Biochemist: The site centres on a phenylalanine in a loop of the target, a response regulator receiver domain from Roseateles. The binder is an 84-residue minibinder.

Target sequence: MLNSATPTVLLVDDVPETLETLSAVLSADGFQVKTAGSAQEALELISREQPGALVSDLDMPGMNGYELARQVRSLYPDEVLLIALSGTLPSGKNALTNCFGFDHLLGKPVPVSVLEGLLRLENA

Starting design: SRAYKLIIEILQLLSKVKDSEDPLFEHFIDNVKYIANVLEEVEEDEDEKITEEEIKRLERMLLRNKRSVIRFVKQIEEEEAAAQ

Computed backbone of the complex, before any changes:
């Protein structure tokens, strides 16, 4: 198992066009990218290999991004950079309960310069 | 509280590079402001109780953010020194 290679960025979103577009941009900028169309698929990939970062949409059918983050933190409490992508950030108790498994929350449309900056900072 | 202490420490670190044009600067500011606002909203609501699990998760996330901010500030300071 090659653990010294550039860490993988796992993108999770149920919208295929979003995955294709963001994957292409990040790959062109030198990141190793894997994609998952659902939280369950993401967990299957994570069980085989720890990613360096997970970038996940919050609103997905079935298991949502909040529950995905909670399970990743159960497996890897501090080892994975978790970034949420959201159209609308929750507030109050719902935010306290649900959002702080993530390290960062980014709005949509995705600010690619910020996303890549975070990914490079944590992998440098 | 400890969470507020961490928030203040993050802001103090960011103040060292307050003139940065790096888009991460505004992101880190916005992130910590969002966290602070959520915490204040819940603490001001007498009908809401913050669980120990929620507090621990918040503190761990703030600690991870502080580490990221330390790295960011160091990066900016190195870039400014190299530009001299």

How do they meet?

Structural biologist: The binder's second and third helices gather around that residue, the target's Phe100, and extend to its Lys93 and Leu96 on one side and its His104 and last helix on the other. All structures and outcomes here are computed, with no affinity measured. Each mutant is compared with the working design, the best so far. Binder residues we discuss are numbered 72 or below, target residues 73 or above.

Biochemist: If we change the binder's Glu54 to Ala, do we lose affinity?

Structural biologist: Yes, predicted affinity falls. From the third helix, Glu54 forms a salt bridge with the target's Lys93, hydrogen-bonds to Thr97 and lies against Leu96. Alanine trades all that for a contact with Phe100, which the binder's Tyr34 and Ile35 no longer reach. The acid probably anchors this end.

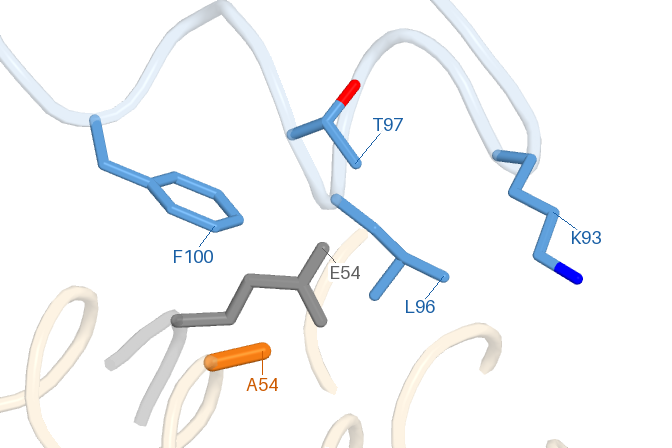
Glu54 to Ala, with the old side chain gray, the new one orange, and the target's Lys93, Leu96, Thr97 and Phe100 blue. Each close-up shows one of several predicted models, with close polar atoms joined by dashes; some don't hold up in repeat predictions, and the text doesn't count them.

Biochemist: Could Ile50 to Met with Arg71 to Phe boost binding?

Structural biologist: No, the pair is predicted to reduce it. Methionine keeps the loop's contact with the target's Leu96, but phenylalanine gives up arginine's salt bridge to Glu122 and only grazes Leu121. Either substitution could be responsible.

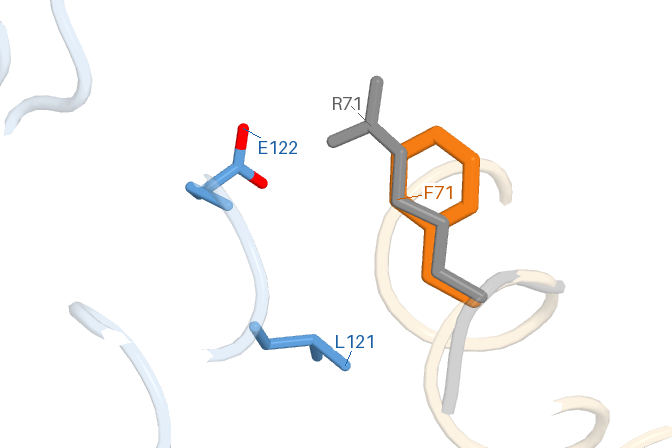
Arg71 to Phe beside the target's Leu121 and Glu122.

Biochemist: What do Arg57 to Met and Arg64 to Gln do to affinity?

Structural biologist: Nothing meaningful in the prediction. Methionine stays against the target's Phe100 and Gly101 but drops a hydrogen bond to the Thr97 backbone. Gln64 loses salt bridges to Asp78 and Asp103, yet also removes a positive charge near Arg73, so the effects may offset.

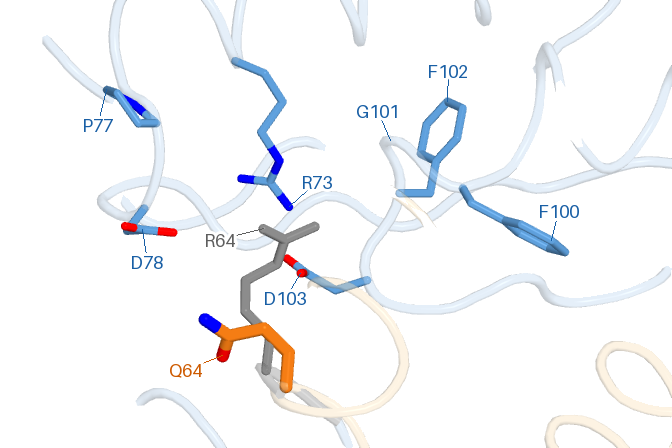
Arg64 to Gln near the target's Arg73, Asp78 and Asp103.

Biochemist: Do Pro23 to Gln and Glu48 to Gln weaken binding?

Structural biologist: No, modelled binding looks unaffected. Gln23 hydrogen-bonds to the target's Ser113, which proline only brushes, and Gln48 rests against Lys93 as glutamate does. Elsewhere, the binder's Ser68 loses its hydrogen bond to Glu122.

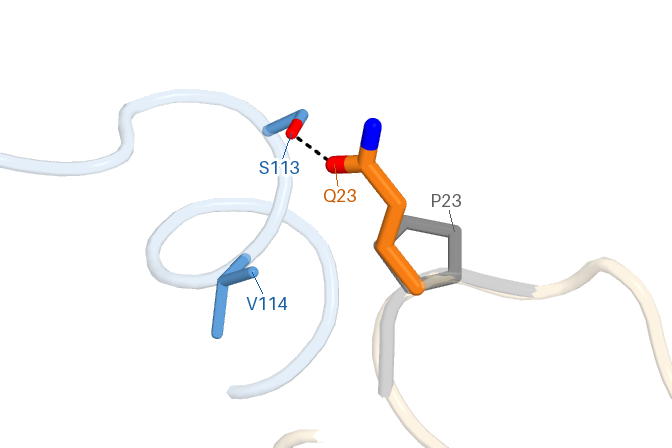
Pro23 to Gln beside the target's Ser113 and Val114.

Biochemist: What's the verdict on His27 to Ser with Val38 to Met?

Structural biologist: Unfavourable, with weaker predicted binding. Both sit in the second helix. Serine keeps a hydrogen bond to the target's His104 but loses the ring's packing there and against Val114 and Leu118. Met38 retains Ala95 and Leu96 but loses Phe100, as do the binder's Tyr34 and Ile35. Both substitutions give up contact, so both are suspects.

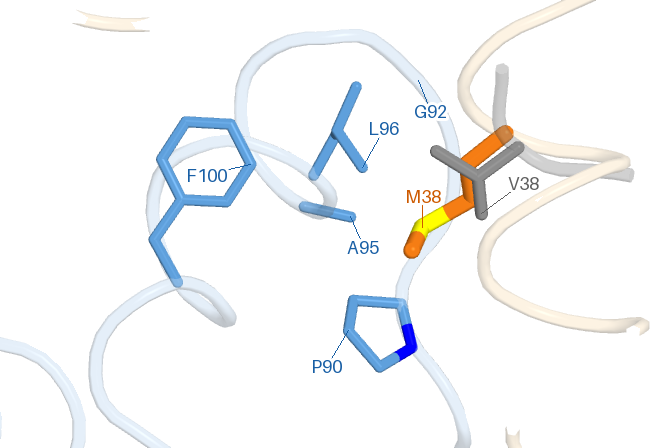
Val38 to Met near the target's Ala95, Leu96 and Phe100.

Biochemist: If we change Leu24 to Gln and Phe72 to Leu, does affinity suffer?

Structural biologist: No, computed affinity is about the same. Like leucine, Gln24 lies against the target's Val114 and Gly117, and it replaces packing against Leu118 with hydrogen bonds to the Ser113 and Leu118 backbone. Leu72 still covers Leu121. This edge seems to accept a neutral polar group that finds partners.

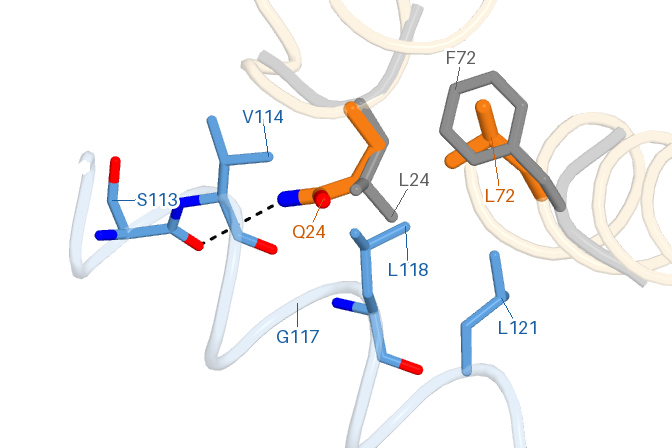
Leu24 to Gln and Phe72 to Leu along the target's Ser113, Val114, Gly117, Leu118 and Leu121.

Biochemist: Could Lys49 to Leu improve binding?

Structural biologist: No, it is expected to stay level. This loop residue hydrogen-bonds to the target's Lys93 through its own backbone, which leucine does equally well.

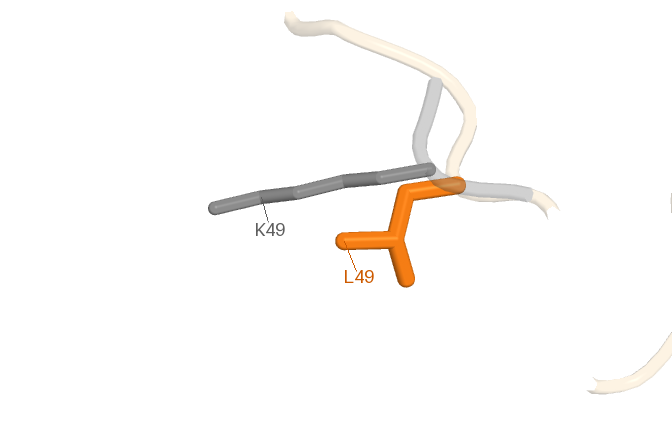
Lys49 to Leu, with no target residue close enough to be drawn.

Biochemist: What do Leu24 to Glu and Ile50 to Arg do to affinity?

Structural biologist: They lower it sharply in the prediction. Glu24 keeps contacts much like glutamine's, but puts a charge against the target's nonpolar Val114. Arg50 leaves Leu96 and finds no stable partner. The binder shifts position, and its Tyr34 loses Leu89, Pro90 and Phe100. Charge may suit these hydrophobic spots poorly, though the pair doesn't show which matters more.

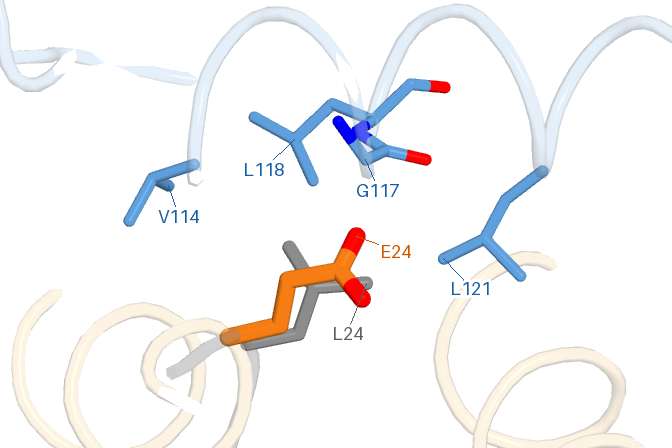
Leu24 to Glu near the target's Val114, Gly117, Leu118 and Leu121.

Biochemist: Do Lys49 to Asp and Asn65 to Ser weaken binding?

Structural biologist: No, predicted binding holds. Asp49 keeps the backbone bond to the target's Lys93. The shorter Ser65 loses asparagine's hydrogen bond to the Asp103 backbone, which appears dispensable here.

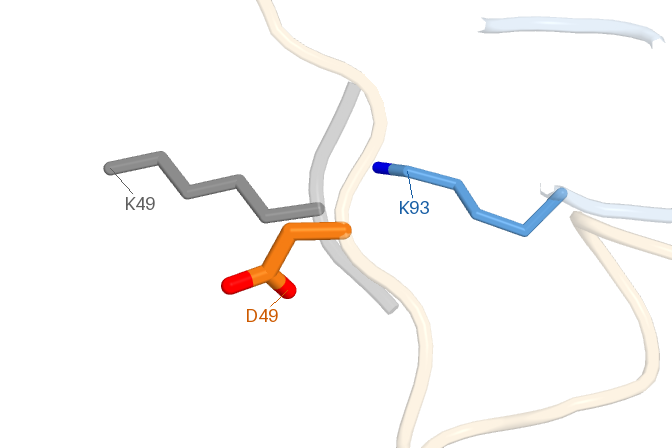
Lys49 to Asp beside the target's Lys93.

Biochemist: What's the verdict on Val38 to Leu?

Structural biologist: Unfavourable, as modelled binding weakens. Leucine keeps the target's Ala95 and Leu96 and adds Ser91, but loses Phe100, and so do the binder's Tyr34 and Ile35. Methionine gives the same loss, suggesting that a side chain longer than valine props the helix away from that ring.

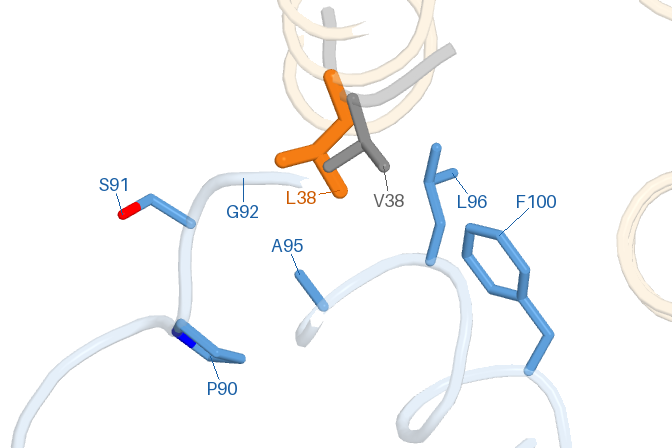
Val38 to Leu among the target's Ser91, Ala95, Leu96 and Phe100.

Biochemist: If we change Asn31 to Tyr, do we lose affinity?

Structural biologist: No, we gain it in the prediction, and this becomes the working design. From the second helix, asparagine hardly reaches the target's Asp103, His104 and Leu105, whereas tyrosine lies against that stretch, probably filling a gap. The binder's Arg60 also gains a salt bridge to Asp78, though Asn65 loses its hydrogen bond.

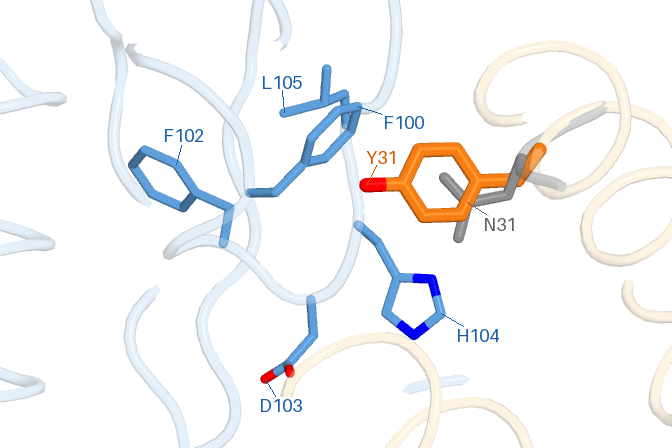
Asn31 to Tyr beside the target's Asp103, His104 and Leu105.

Biochemist: Could Glu54 to His boost binding?

Structural biologist: No, predicted binding drops. Histidine keeps the target's Leu96 but loses the Lys93 salt bridge and Thr97 hydrogen bond. As with alanine, the binder's Tyr34 and Ile35 lose Phe100, so glutamate's polar contacts may help seat the neighbouring helix too.

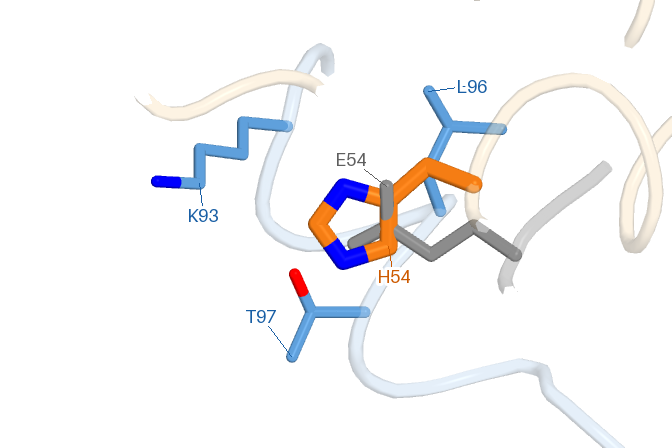
Glu54 to His near the target's Lys93, Leu96 and Thr97.

Biochemist: What does Ile35 to Phe do to affinity?

Structural biologist: It lowers the computed affinity. Isoleucine sits against the target's Phe100, while the new ring makes no lasting target contact, and the binder's Tyr34 and Val38 lose Phe100 as well. The space is probably too tight for an aromatic.

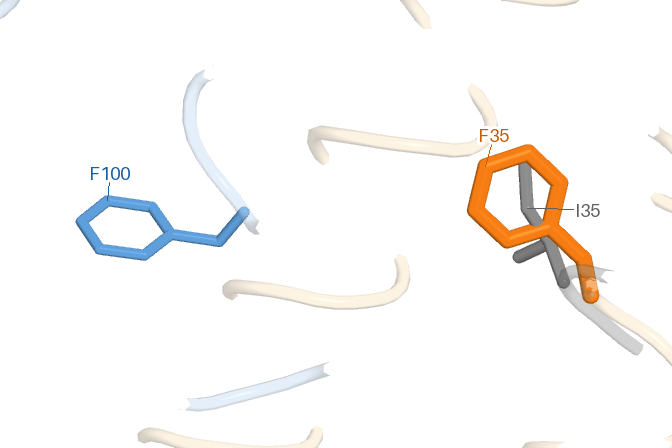
Ile35 to Phe near the target's Phe100.

Biochemist: Do Tyr31 to Gln and Ser68 to Glu weaken binding?

Structural biologist: No, they are predicted to strengthen it, and both enter the working design. Gln31 exchanges ring packing for hydrogen bonds to the backbone of the target's Asp103 and Leu105. Like tyrosine, it outreaches asparagine. Glu68 replaces serine's hydrogen bond to Glu122 with one to His104 and leans against that ring, despite Glu122's negative charge nearby. The credit can't be divided between them.

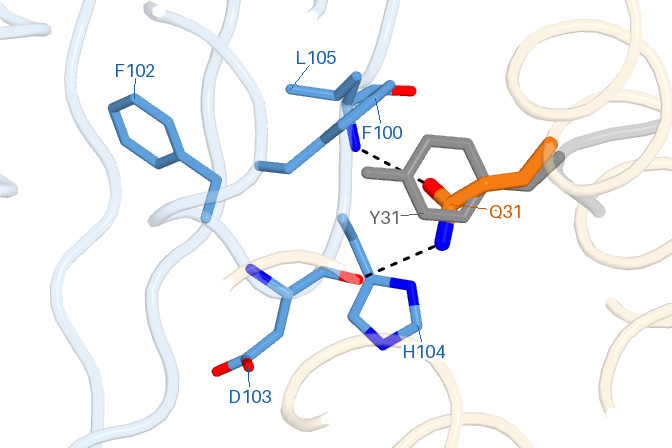
Tyr31 to Gln beside the target's Asp103, His104 and Leu105.

Biochemist: What's the verdict on Tyr34 to Phe with Arg71 to Tyr?

Structural biologist: Neutral, with predicted binding about level. Phe34 keeps the target's Leu89, Phe100 and Leu105, losing the hydroxyl's bond to the Pro90 backbone. Tyr71 gives up the Glu122 salt bridge and a hydrogen bond to the Leu121 backbone. So losing that bridge isn't always costly, and may not explain the earlier Phe71 mutant.

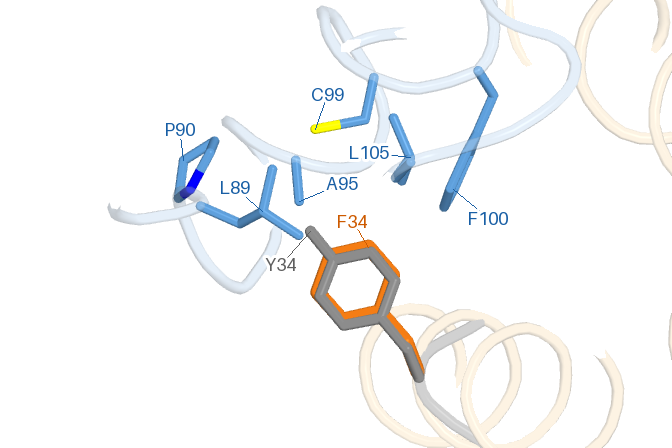
Tyr34 to Phe among the target's Leu89, Pro90, Phe100 and Leu105.

Biochemist: If we change Lys49 to Glu, does affinity fall?

Structural biologist: No, it holds in the model. The backbone bond to the target's Lys93 persists, as with leucine and aspartate, so the side chain seems to matter little.

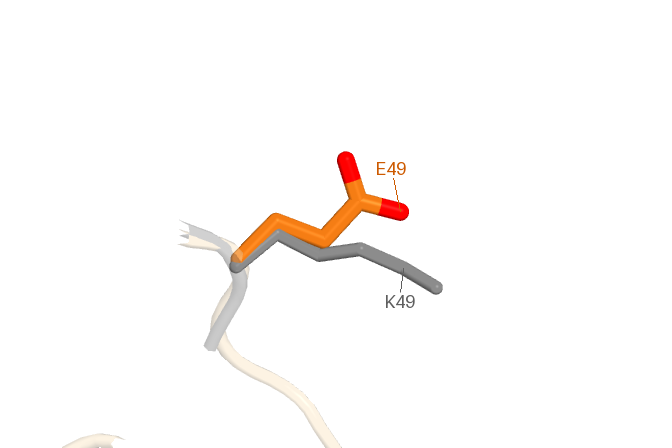
Lys49 to Glu, with no target residue near enough to appear.

Biochemist: Could Val42 to Ile improve binding?

Structural biologist: No, it is expected to stay level. Isoleucine meets the target's Gly92, Lys93 and Leu96 just as valine does. This end of the second helix apparently has room for an extra methyl group but gains little from it.

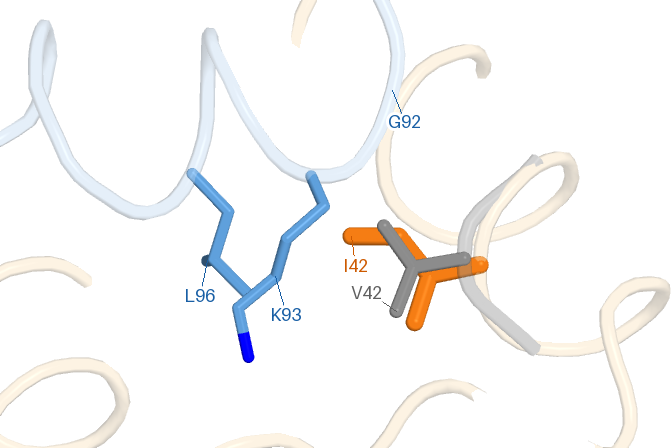
Val42 to Ile against the target's Gly92, Lys93 and Leu96.

Biochemist: What does Arg57 to Asn do to affinity?

Structural biologist: Little; predicted affinity holds steady. Asparagine loses the hydrogen bond to the target's Thr97 backbone but touches Phe100. Meanwhile the binder's Arg60 bonds to the backbone from Phe100 to Phe102, perhaps compensating.

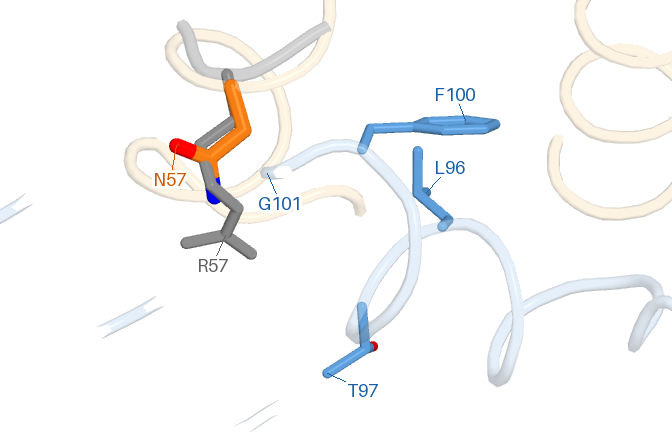
Arg57 to Asn near the target's Thr97, Phe100 and Gly101.

Biochemist: Which design comes out best overall?

Structural biologist: The one with Gln31, reached by way of tyrosine, and Glu68. It is predicted to bind far better than the start, with a confidently modelled interface.

Final design: SRAYKLIIEILQLLSKVKDSEDPLFEHFIDQVKYIANVLEEVEEDEDEKITEEEIKRLERMLLRNKREVIRFVKQIEEEEAAAQ

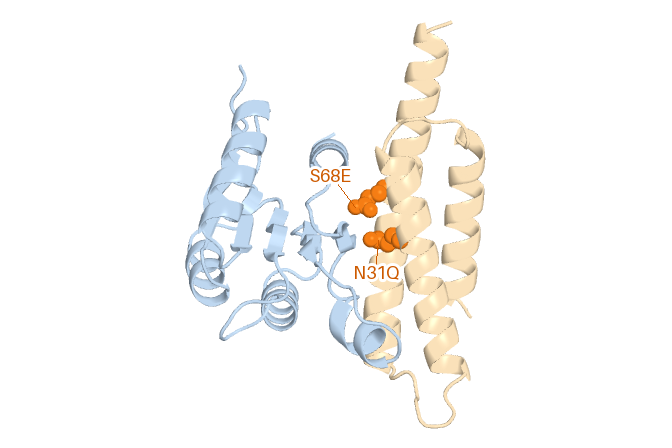
The final complex, with the target pale blue, the binder pale orange, and the substituted Gln31 and Glu68 as orange spheres.

Biochemist: So what does this target want from a binder?

Structural biologist: The predictions favor a snug hydrophobic collar around the target's Phe100, made of an aromatic at binder position 34 and compact Ile35 and Val38, alongside Leu58 and Met61. They favor glutamate at 54, facing the target's Lys93 and Thr97. At 31 they favor a side chain that reaches the Asp103 to Leu105 stretch, best of all glutamine combined with Glu68 against His104.

The binder's Leu24, His27 and Phe72 cover the target's last helix, and Ile50 covers Leu96, though these are only ever changed in pairs. Positions 49 and 57 look tolerant. The predictions argue against more bulk at 35 or 38, against giving up the acid at 54, and against charging 24 and 50 together.